The target was the putative NAD(P)H-dependent FMN-containing oxidoreductase YwqN, a bacterial protein.

Target sequence: MKILFVNGSPNKKGNTAQLAAALLEGKEYETLNLVDYRINVYGQELPGDQLDEVLAKIKGADVLVIGSPLYWHNICGSVRTLLDRFYGPVESGSLKGKLFFLFQGAAPEKWMLEAGDYTMRRFASLYGLSYEGMATNRKEAVRLSAMDLQSKCNSS

Starting minibinder sequence: MLKIEEFTPEEKAIAQKVKDGDNNIYDLVLFKTNEQLKEWLEDNKYSEKDIKKIIKLVEKIKQ

Predicted starting complex, target first:
Amino acid sequence: MKILFVNGSPNKKGNTAQLAAALLEGKEYETLNLVDYRINVYGQELPGDQLDEVLAKIKGADVLVIGSPLYWHNICGSVRTLLDRFYGPVESGSLKGKLFFLFQGAAPEKWMLEAGDYTMRRFASLYGLSYEGMATNRKEAVRLSAMDLQSKCNSS
Amino acid sequence: MLKIEEFTPEEKAIAQKVKDGDNNIYDLVLFKTNEQLKEWLEDNKYSEKDIKKIIKLVEKIKQ
Repeated sequence: MKILFVNGSPNKKGNTAQLAAALLEGKEYETLNLVDYRINVYGQELPGDQLDEVLAKIKGADVLVIGSPLYWHNICGSVRTLLDRFYGPVESGSLKGKLFFLFQGAAPEKWMLEAGDYTMRRFASLYGLSYEGMATNRKEAVRLSAMDLQSKCNSS
Repeated sequence: MLKIEEFTPEEKAIAQKVKDGDNNIYDLVLFKTNEQLKEWLEDNKYSEKDIKKIIKLVEKIKQ
């Protein structure tokens, strides 16, 4: 089972990454820090675009964890850009596996969290991922792990 | 509202710890109570020493 944490935060050891560690406690996983990659905004043709490398890692994962801090009332720019760039190079329904969303911010309003959750649910649906839910704090991350990542039974 | 340029070196250091945690010290002002802020800081594993400094700075910013 290959687990990939896609980290939208510019801080590799920030609270977003700590939520991923809580969700994935006791499991091996690879971290992809978006801050380390050049990904052109949709429609840009600047040199050095590394989208193909990032997409290859995402396509190879059985469990995808996307983490974003809440910046300007929404998912951060790196995550937003990544989602936009699926249009075209990734065929609808072509992904498989589970998606977890980590969305962390200070004093967020409910509508902000709902918007991020809706965005990720629709992204998962469009590309064929099983959306397992959103965690906004450690308690929620631990709960999601216990429900969806712990071995309970091999029947689906 | 207290501006970043007016922070002491210690206040700048604690504000940087909040920034390194993916947040902004000025967003912490948005918690309705210090108890809610404290609970959030504990959930994010800030030390008790840092929590006291952060709450003190947030209160100073509000003045």

Every structure and binding outcome described here came from prediction, and none was measured.

The first design carried F31Y, and the model suggested that this left affinity for the target about where it was. Phe31, in a loop of the binder, lay against Ala106 and Ala107 in a loop of the target. Tyrosine kept that packing and added a hydrogen bond to the backbone of Ala107. An exposed hydroxyl gives up water to make such a bond, which may be why it brought no clear gain. The starting design remained the incumbent.

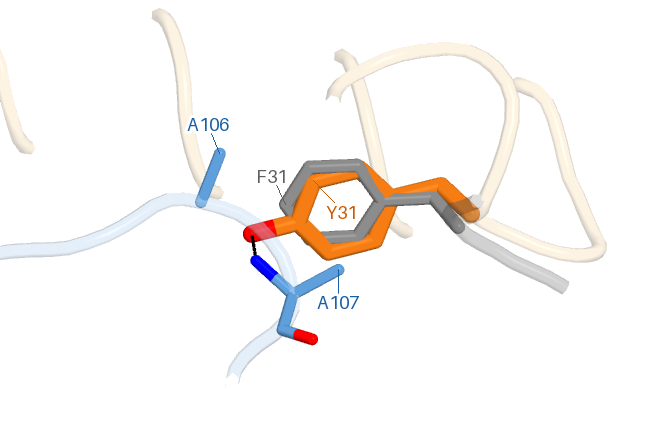
F31Y beside the target's Ala106 and Ala107, with the old side chain in gray, the new one in orange and target residues in blue. Dashes in these pictures mark polar contacts in a single prediction; some don't hold up in repeat predictions, and the text doesn't count them.

D22T, within the binding region, was predicted to strongly disfavor binding. The binder's loop residue Asp22 had hydrogen-bonded to the target's Ser9, Asn11 and Thr16 and to the backbone of Asn15 and Thr16, while resting against Gly14 and Pro69. Such a cluster of donors suits a carboxylate, and a neutral, branched threonine probably could not satisfy it. The model found no convincing placement for the variant, and the swap was dropped.

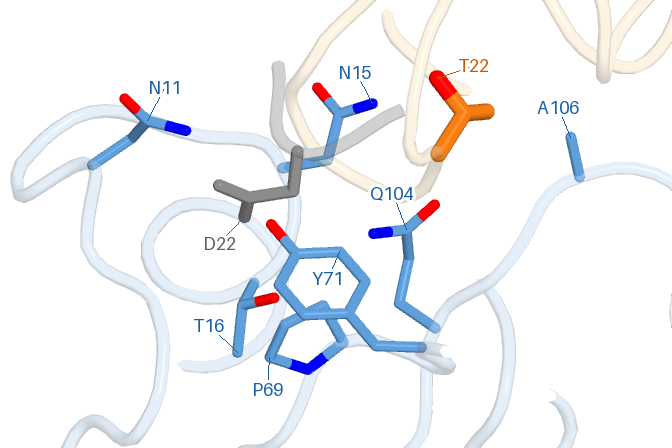
D22T laid onto the earlier design's pose, with target residues including Asn11, Asn15, Thr16 and Pro69.

The N44F variant was likely, by the model's estimate, to bind more avidly than the incumbent. Asn44, in the loop after the binder's third helix, had packed only against the target's Asn15. Phenylalanine reached Leu19 on the same target helix and Gln104 on a strand as well, presumably burying surface that the small polar residue had left open. Elsewhere, the binder's Asp22 gained a hydrogen bond to Gln104, and its Asp43 gained one to the backbone of Lys139. This design became the incumbent.

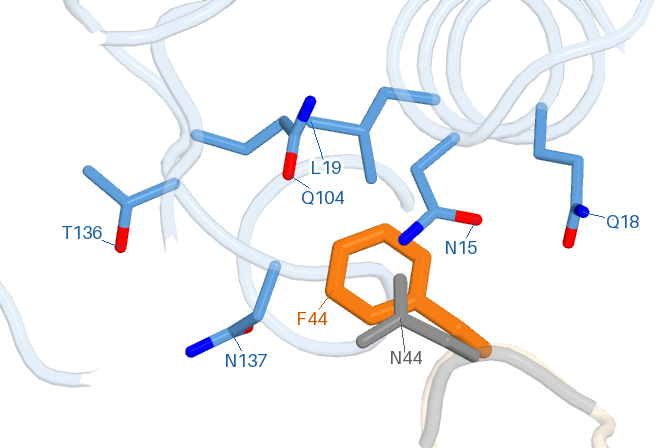
N44F with target residues including Asn15, Gln18, Leu19 and Gln104.

F31Y + D43S, compared with that incumbent, was predicted to enhance affinity. Tyr31 again added a hydrogen bond to the backbone of the target's Ala107. In the binder's third helix, Ser43 kept the aspartate's packing against Asn137 and Arg138 and its bond to the Arg138 backbone, but lost the bond to the Lys139 backbone.

The surroundings shifted too. The binder's Lys45 lost its like-charge approach to the target's Arg138 and settled against Gln18, bonding to it through the backbone, while Phe44 lost touch with Gln104 and Asp22 with Gly14. F31Y had been neutral in the starting design, but D43S was never tested alone, so I could not assign the gain to either swap. Both were carried forward.

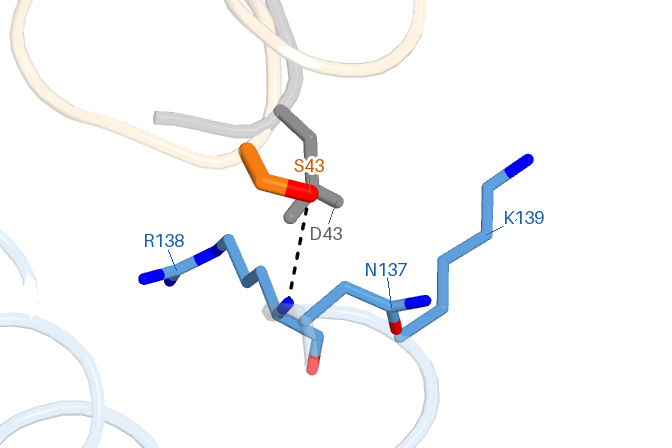
D43S with the target's Asn137, Arg138 and Lys139.

Carrying F44N, the modelled complex appeared far less stable than the incumbent. The swap removed the ring that covered the target's Asn15 and Leu19, and no reliable binding mode emerged. Although the starting design had docked with asparagine here, this version seemed to depend on the larger hydrophobic contact. Phe44 stayed.

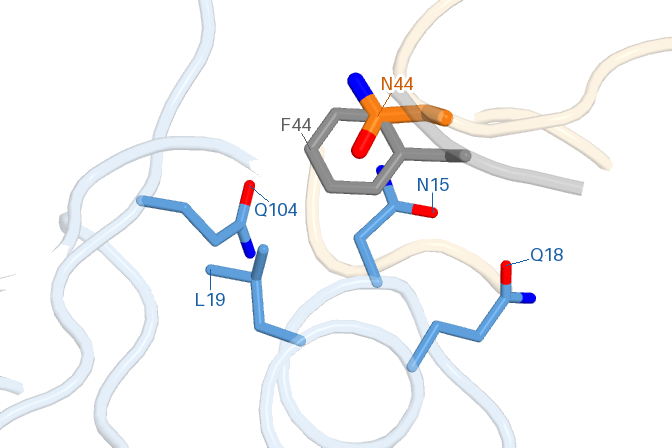
F44N with the target's Asn15, Gln18, Leu19 and Gln104.

For N23E + L30M, the predicted call was far worse, with no dependable pose. The binder's loop residue Asn23 had hydrogen-bonded to the target's Gln104 and to the backbone of Ala106, whereas Leu30, in the second helix, only grazed Ala107. Glutamate is longer than asparagine, cannot donate a hydrogen bond through its side chain, and would put another negative charge beside Asp22. That made N23E the likelier culprit, though the pair did not isolate it. Neither swap was kept.

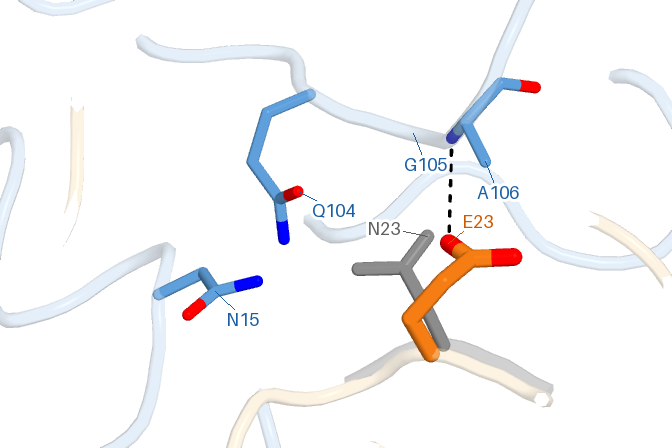
N23E with the target's Asn15, Gln104, Gly105 and Ala106.

The model suggested that D27H + F44G left affinity far lower than before, and it could not place the binder with confidence. Asp27, in the binder's second helix, had only brushed the target's Ala106 and Ala107. Glycine at position 44 removed the whole side chain that lay on Asn15 and Leu19, and probably loosened the loop. This fitted the loss with F44N, although the histidine may have contributed. The incumbent stood.

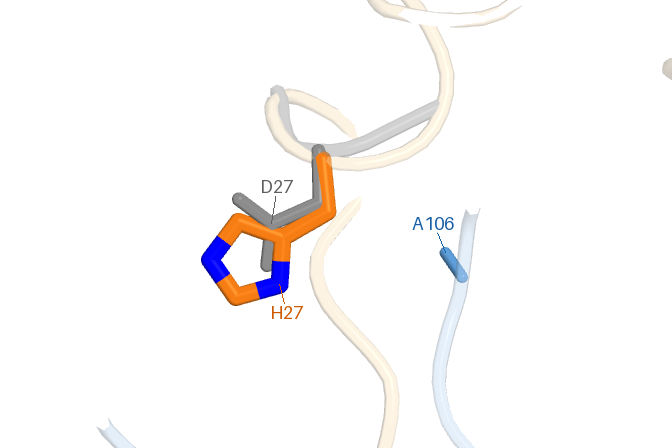
D27H laid onto the earlier design's pose, with the target's Ala106.

K19R + E39N had a roughly neutral influence on predicted binding. Lys19, in the binder's first helix, had made a backbone hydrogen bond to the target's Asn11, which arginine barely reached. Glu39, in the third helix, had only a glancing contact with Lys139, and asparagine made no consistent contact at all. The binder's Asp22 also lost its bond to Thr16. Both swapped positions seemed peripheral enough to tolerate these changes, and the incumbent was retained.

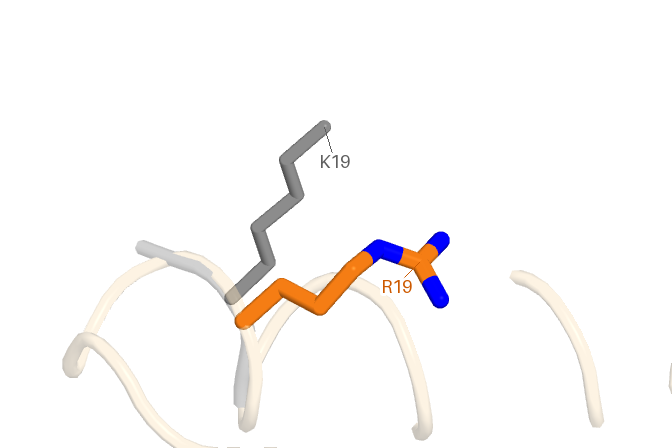
K19R, with no target residue near enough to be drawn.

The K45E variant was expected to bind more avidly than the incumbent. The contacts did not explain why: lysine and glutamate at this binder loop position both packed against the target's Gln18 and hydrogen-bonded to it through the backbone. Longer-range electrostatics was one possibility, since the target's Arg138 had been close to Lys45 in earlier models and would favor an acidic neighbor. No new salt bridge appeared, however, so this remained an inference. The Glu45 design became the incumbent.

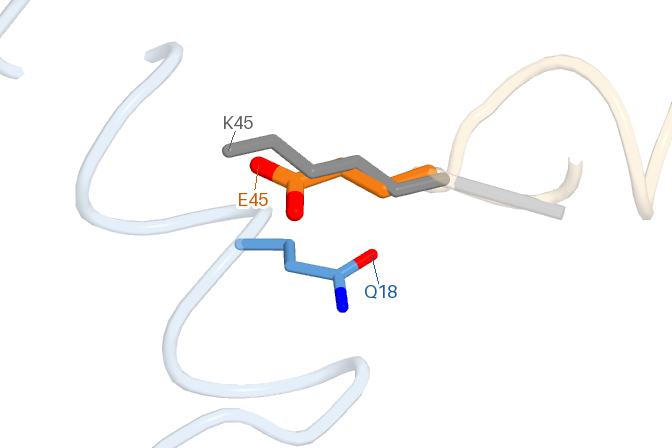
K45E beside the target's Gln18.

F44N, now compared with the Glu45 incumbent, was predicted to reduce affinity sharply. This time there was a pose to inspect, in which Asn44 still touched the target's Asn15 but no longer reached Leu19. The binder's Gly21 and Asp22 gained bonds to the backbone around Asn15 and Thr16, while Gly21 and Asn23 lost their bonds to Gln104 and Asp22 lost its bond to Tyr71. I took this to mean that the phenylalanine also helped seat the polar loop, and it was kept.

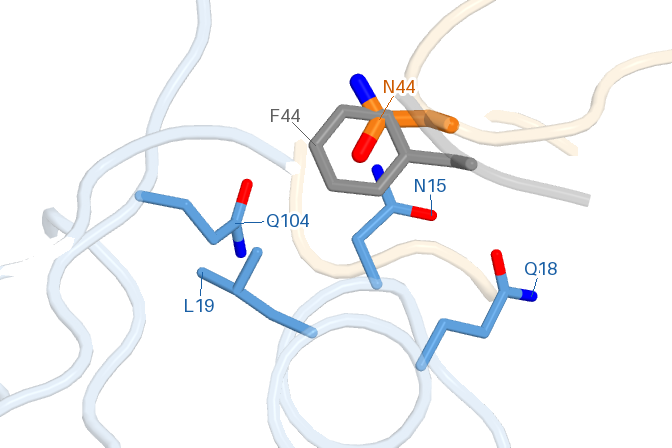
F44N with the target's Asn15, Gln18, Leu19 and Gln104.

With D27E + L28I, the predicted complex appeared less stable than the incumbent. Both positions lay in the binder's second helix at the fringe of the interface. Residue 27 skimmed the target's Ala106 and Ala107 before and after, and residue 28 likewise skimmed Ala106, so the contacts offered no explanation. A β-branched isoleucine might have suited the helix less well than leucine, but the swaps were not separated. Both were discarded.

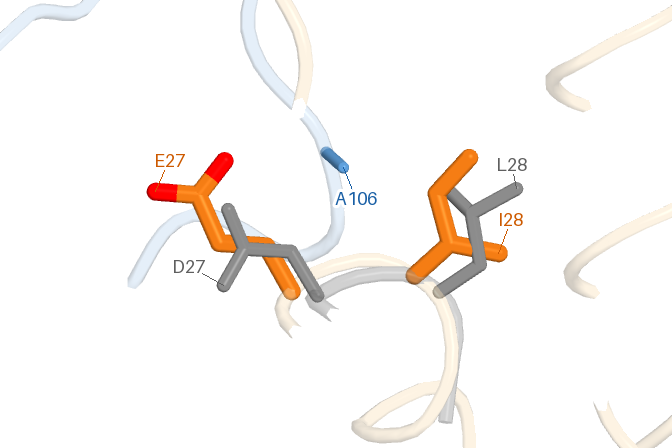
D27E + L28I near the target's Ala106.

The computed call on Y31F + F44N was far worse, and the binder had no well-defined position on the target. The pair removed the hydroxyl that bonded to the backbone of the target's Ala107, along with the ring on Asn15 and Leu19. F44N alone had already caused a large predicted loss in this incumbent, so the result said little about the hydroxyl. Neither swap went forward.

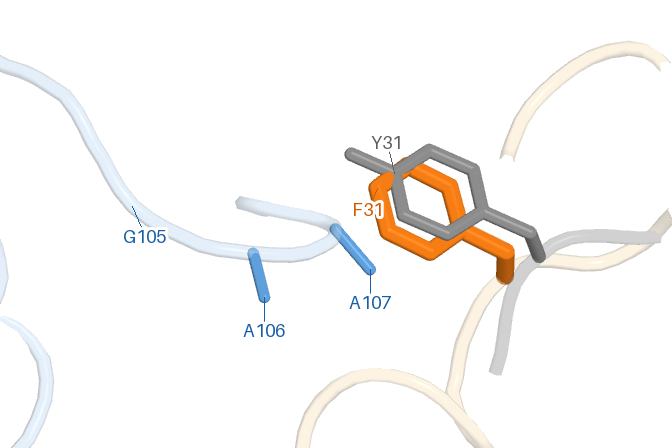
Y31F with the target's Gly105, Ala106 and Ala107.

The model suggested that Y31F + F44M also left affinity much lower than before, again without a trustworthy pose. Methionine preserved hydrophobic character at binder position 44, but its flexible chain may have been a poor substitute for a flat ring against the target's Asn15 and Leu19. Because the tyrosine's bond to Ala107 was removed at the same time, methionine could not be blamed alone. The incumbent was unchanged.

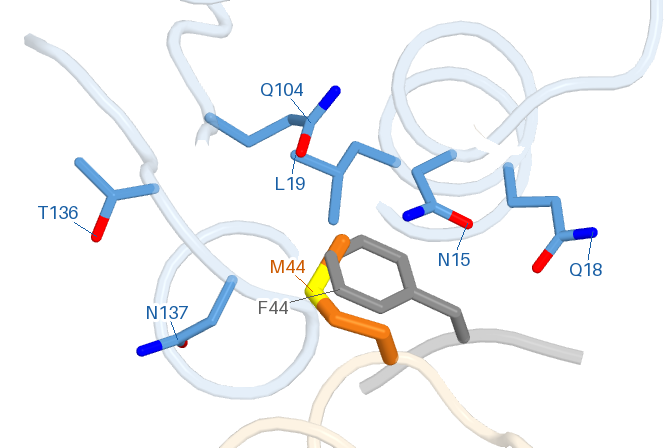
F44M with target residues including Asn15, Gln18, Leu19 and Gln104.

F44L, on its own, strongly disfavored binding in the prediction. Leucine still packed against the target's Asn15 and Leu19, but the binder's Asn23 lost its bonds to Gln104 and the Ala106 backbone and its packing on Gly105, bonding to Asn15 instead. The binder's Glu45 gained packing and a salt bridge with Arg138, which did not make up the difference. Hydrophobicity alone therefore seemed insufficient, and the ring's size and shape probably helped hold the rest of the interface in register. The swap was rejected.

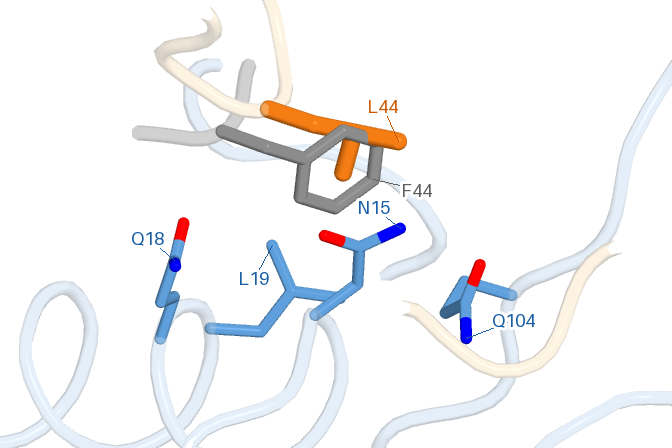
F44L with the target's Asn15, Gln18, Leu19 and Gln104.

The Y31R variant was predicted to bind less avidly than the incumbent. Arginine kept contact with the target's Ala107, but lost the packing on Ala106 and the hydrogen bond to the Ala107 backbone. The binder's Leu28 moved onto Ala106, while Gly21 lost its bond to Gln104 and Asn23 its contact with Gly105. A flexible, charged chain was plausibly a poorer cover for these small nonpolar residues than a ring. Tyr31 was retained.

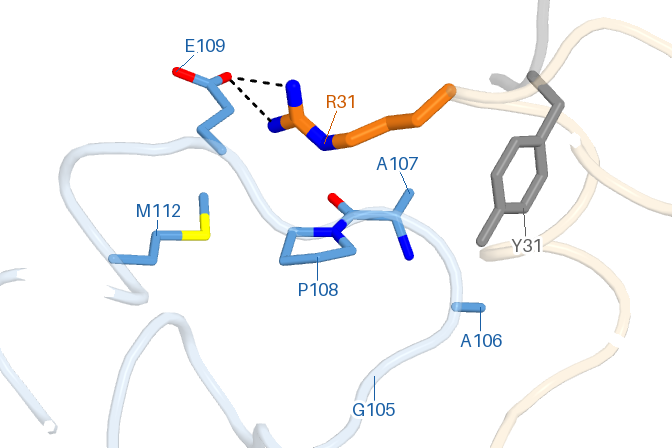
Y31R with target residues including Gly105, Ala106, Ala107 and Glu109.

Y31V, compared with the incumbent, was predicted to reduce affinity. Valine touched the target's Ala107 but neither reached Ala106 nor made the hydrogen bond, and the binder's Leu28 again packed on Ala106. The binder's Asp22 lost its bond to Tyr71, and Asn23 lost its packing on Gly105 and Ala106. Since a small nonpolar residue and a long charged one had both fared worse, while phenylalanine had earlier matched tyrosine, the aromatic ring looked like the important feature. Valine was not adopted.

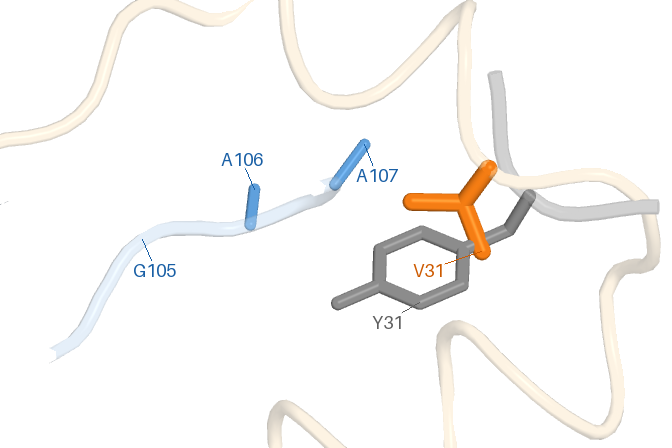
Y31V with the target's Gly105, Ala106 and Ala107.

The best design overall was thus the one carrying F31Y + D43S + N44F + K45E. It was predicted to bind far better than the starting minibinder, and its interface was modelled with confidence.

Final sequence: MLKIEEFTPEEKAIAQKVKDGDNNIYDLVLYKTNEQLKEWLESFEYSEKDIKKIIKLVEKIKQ

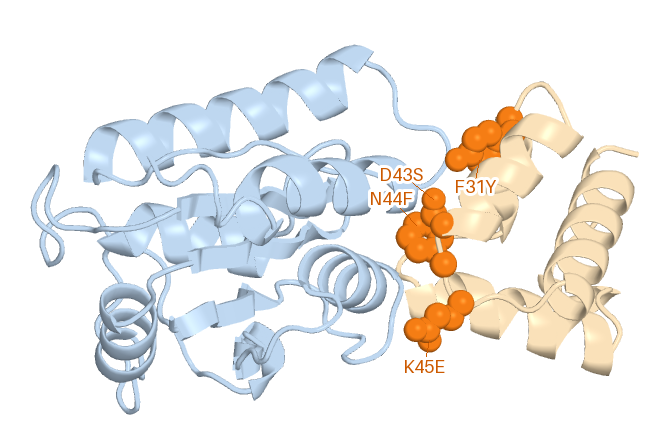
The whole final complex, with the target in pale blue, the binder in pale orange and the side chains that differ from the start as orange spheres.

Taken together, the predictions favored a polar binder loop supported by aromatic contacts. In that loop, they favored aspartate at position 22, which in the final model bonded to the target's Ser9, Asn11 and Tyr71, and asparagine at 23, which bonded to Gln104 and the Ala106 backbone, although Asn23 was only changed as part of a pair. They favored phenylalanine at binder position 44 over the target's Asn15 and Leu19, and an aromatic ring at 31 over Ala106 and Ala107, with no clear benefit from the tyrosine hydroxyl alone. The binder's Trp40 also lay on Gly105 and Ala106 but was never varied.

At the edge of the site, the predictions preferred glutamate to lysine at binder position 45, beside the target's Gln18, and accommodated serine at 43 against Asn137 and Arg138. Binder positions 19 and 39 seemed more forgiving, even though Glu39 formed a salt bridge with the target's Lys139 in the final model. The predictions argued against threonine at 22, arginine or valine at 31, and the pairs N23E + L30M and D27E + L28I. Most consistently, they argued against giving up the ring at 44, even for another hydrophobic side chain.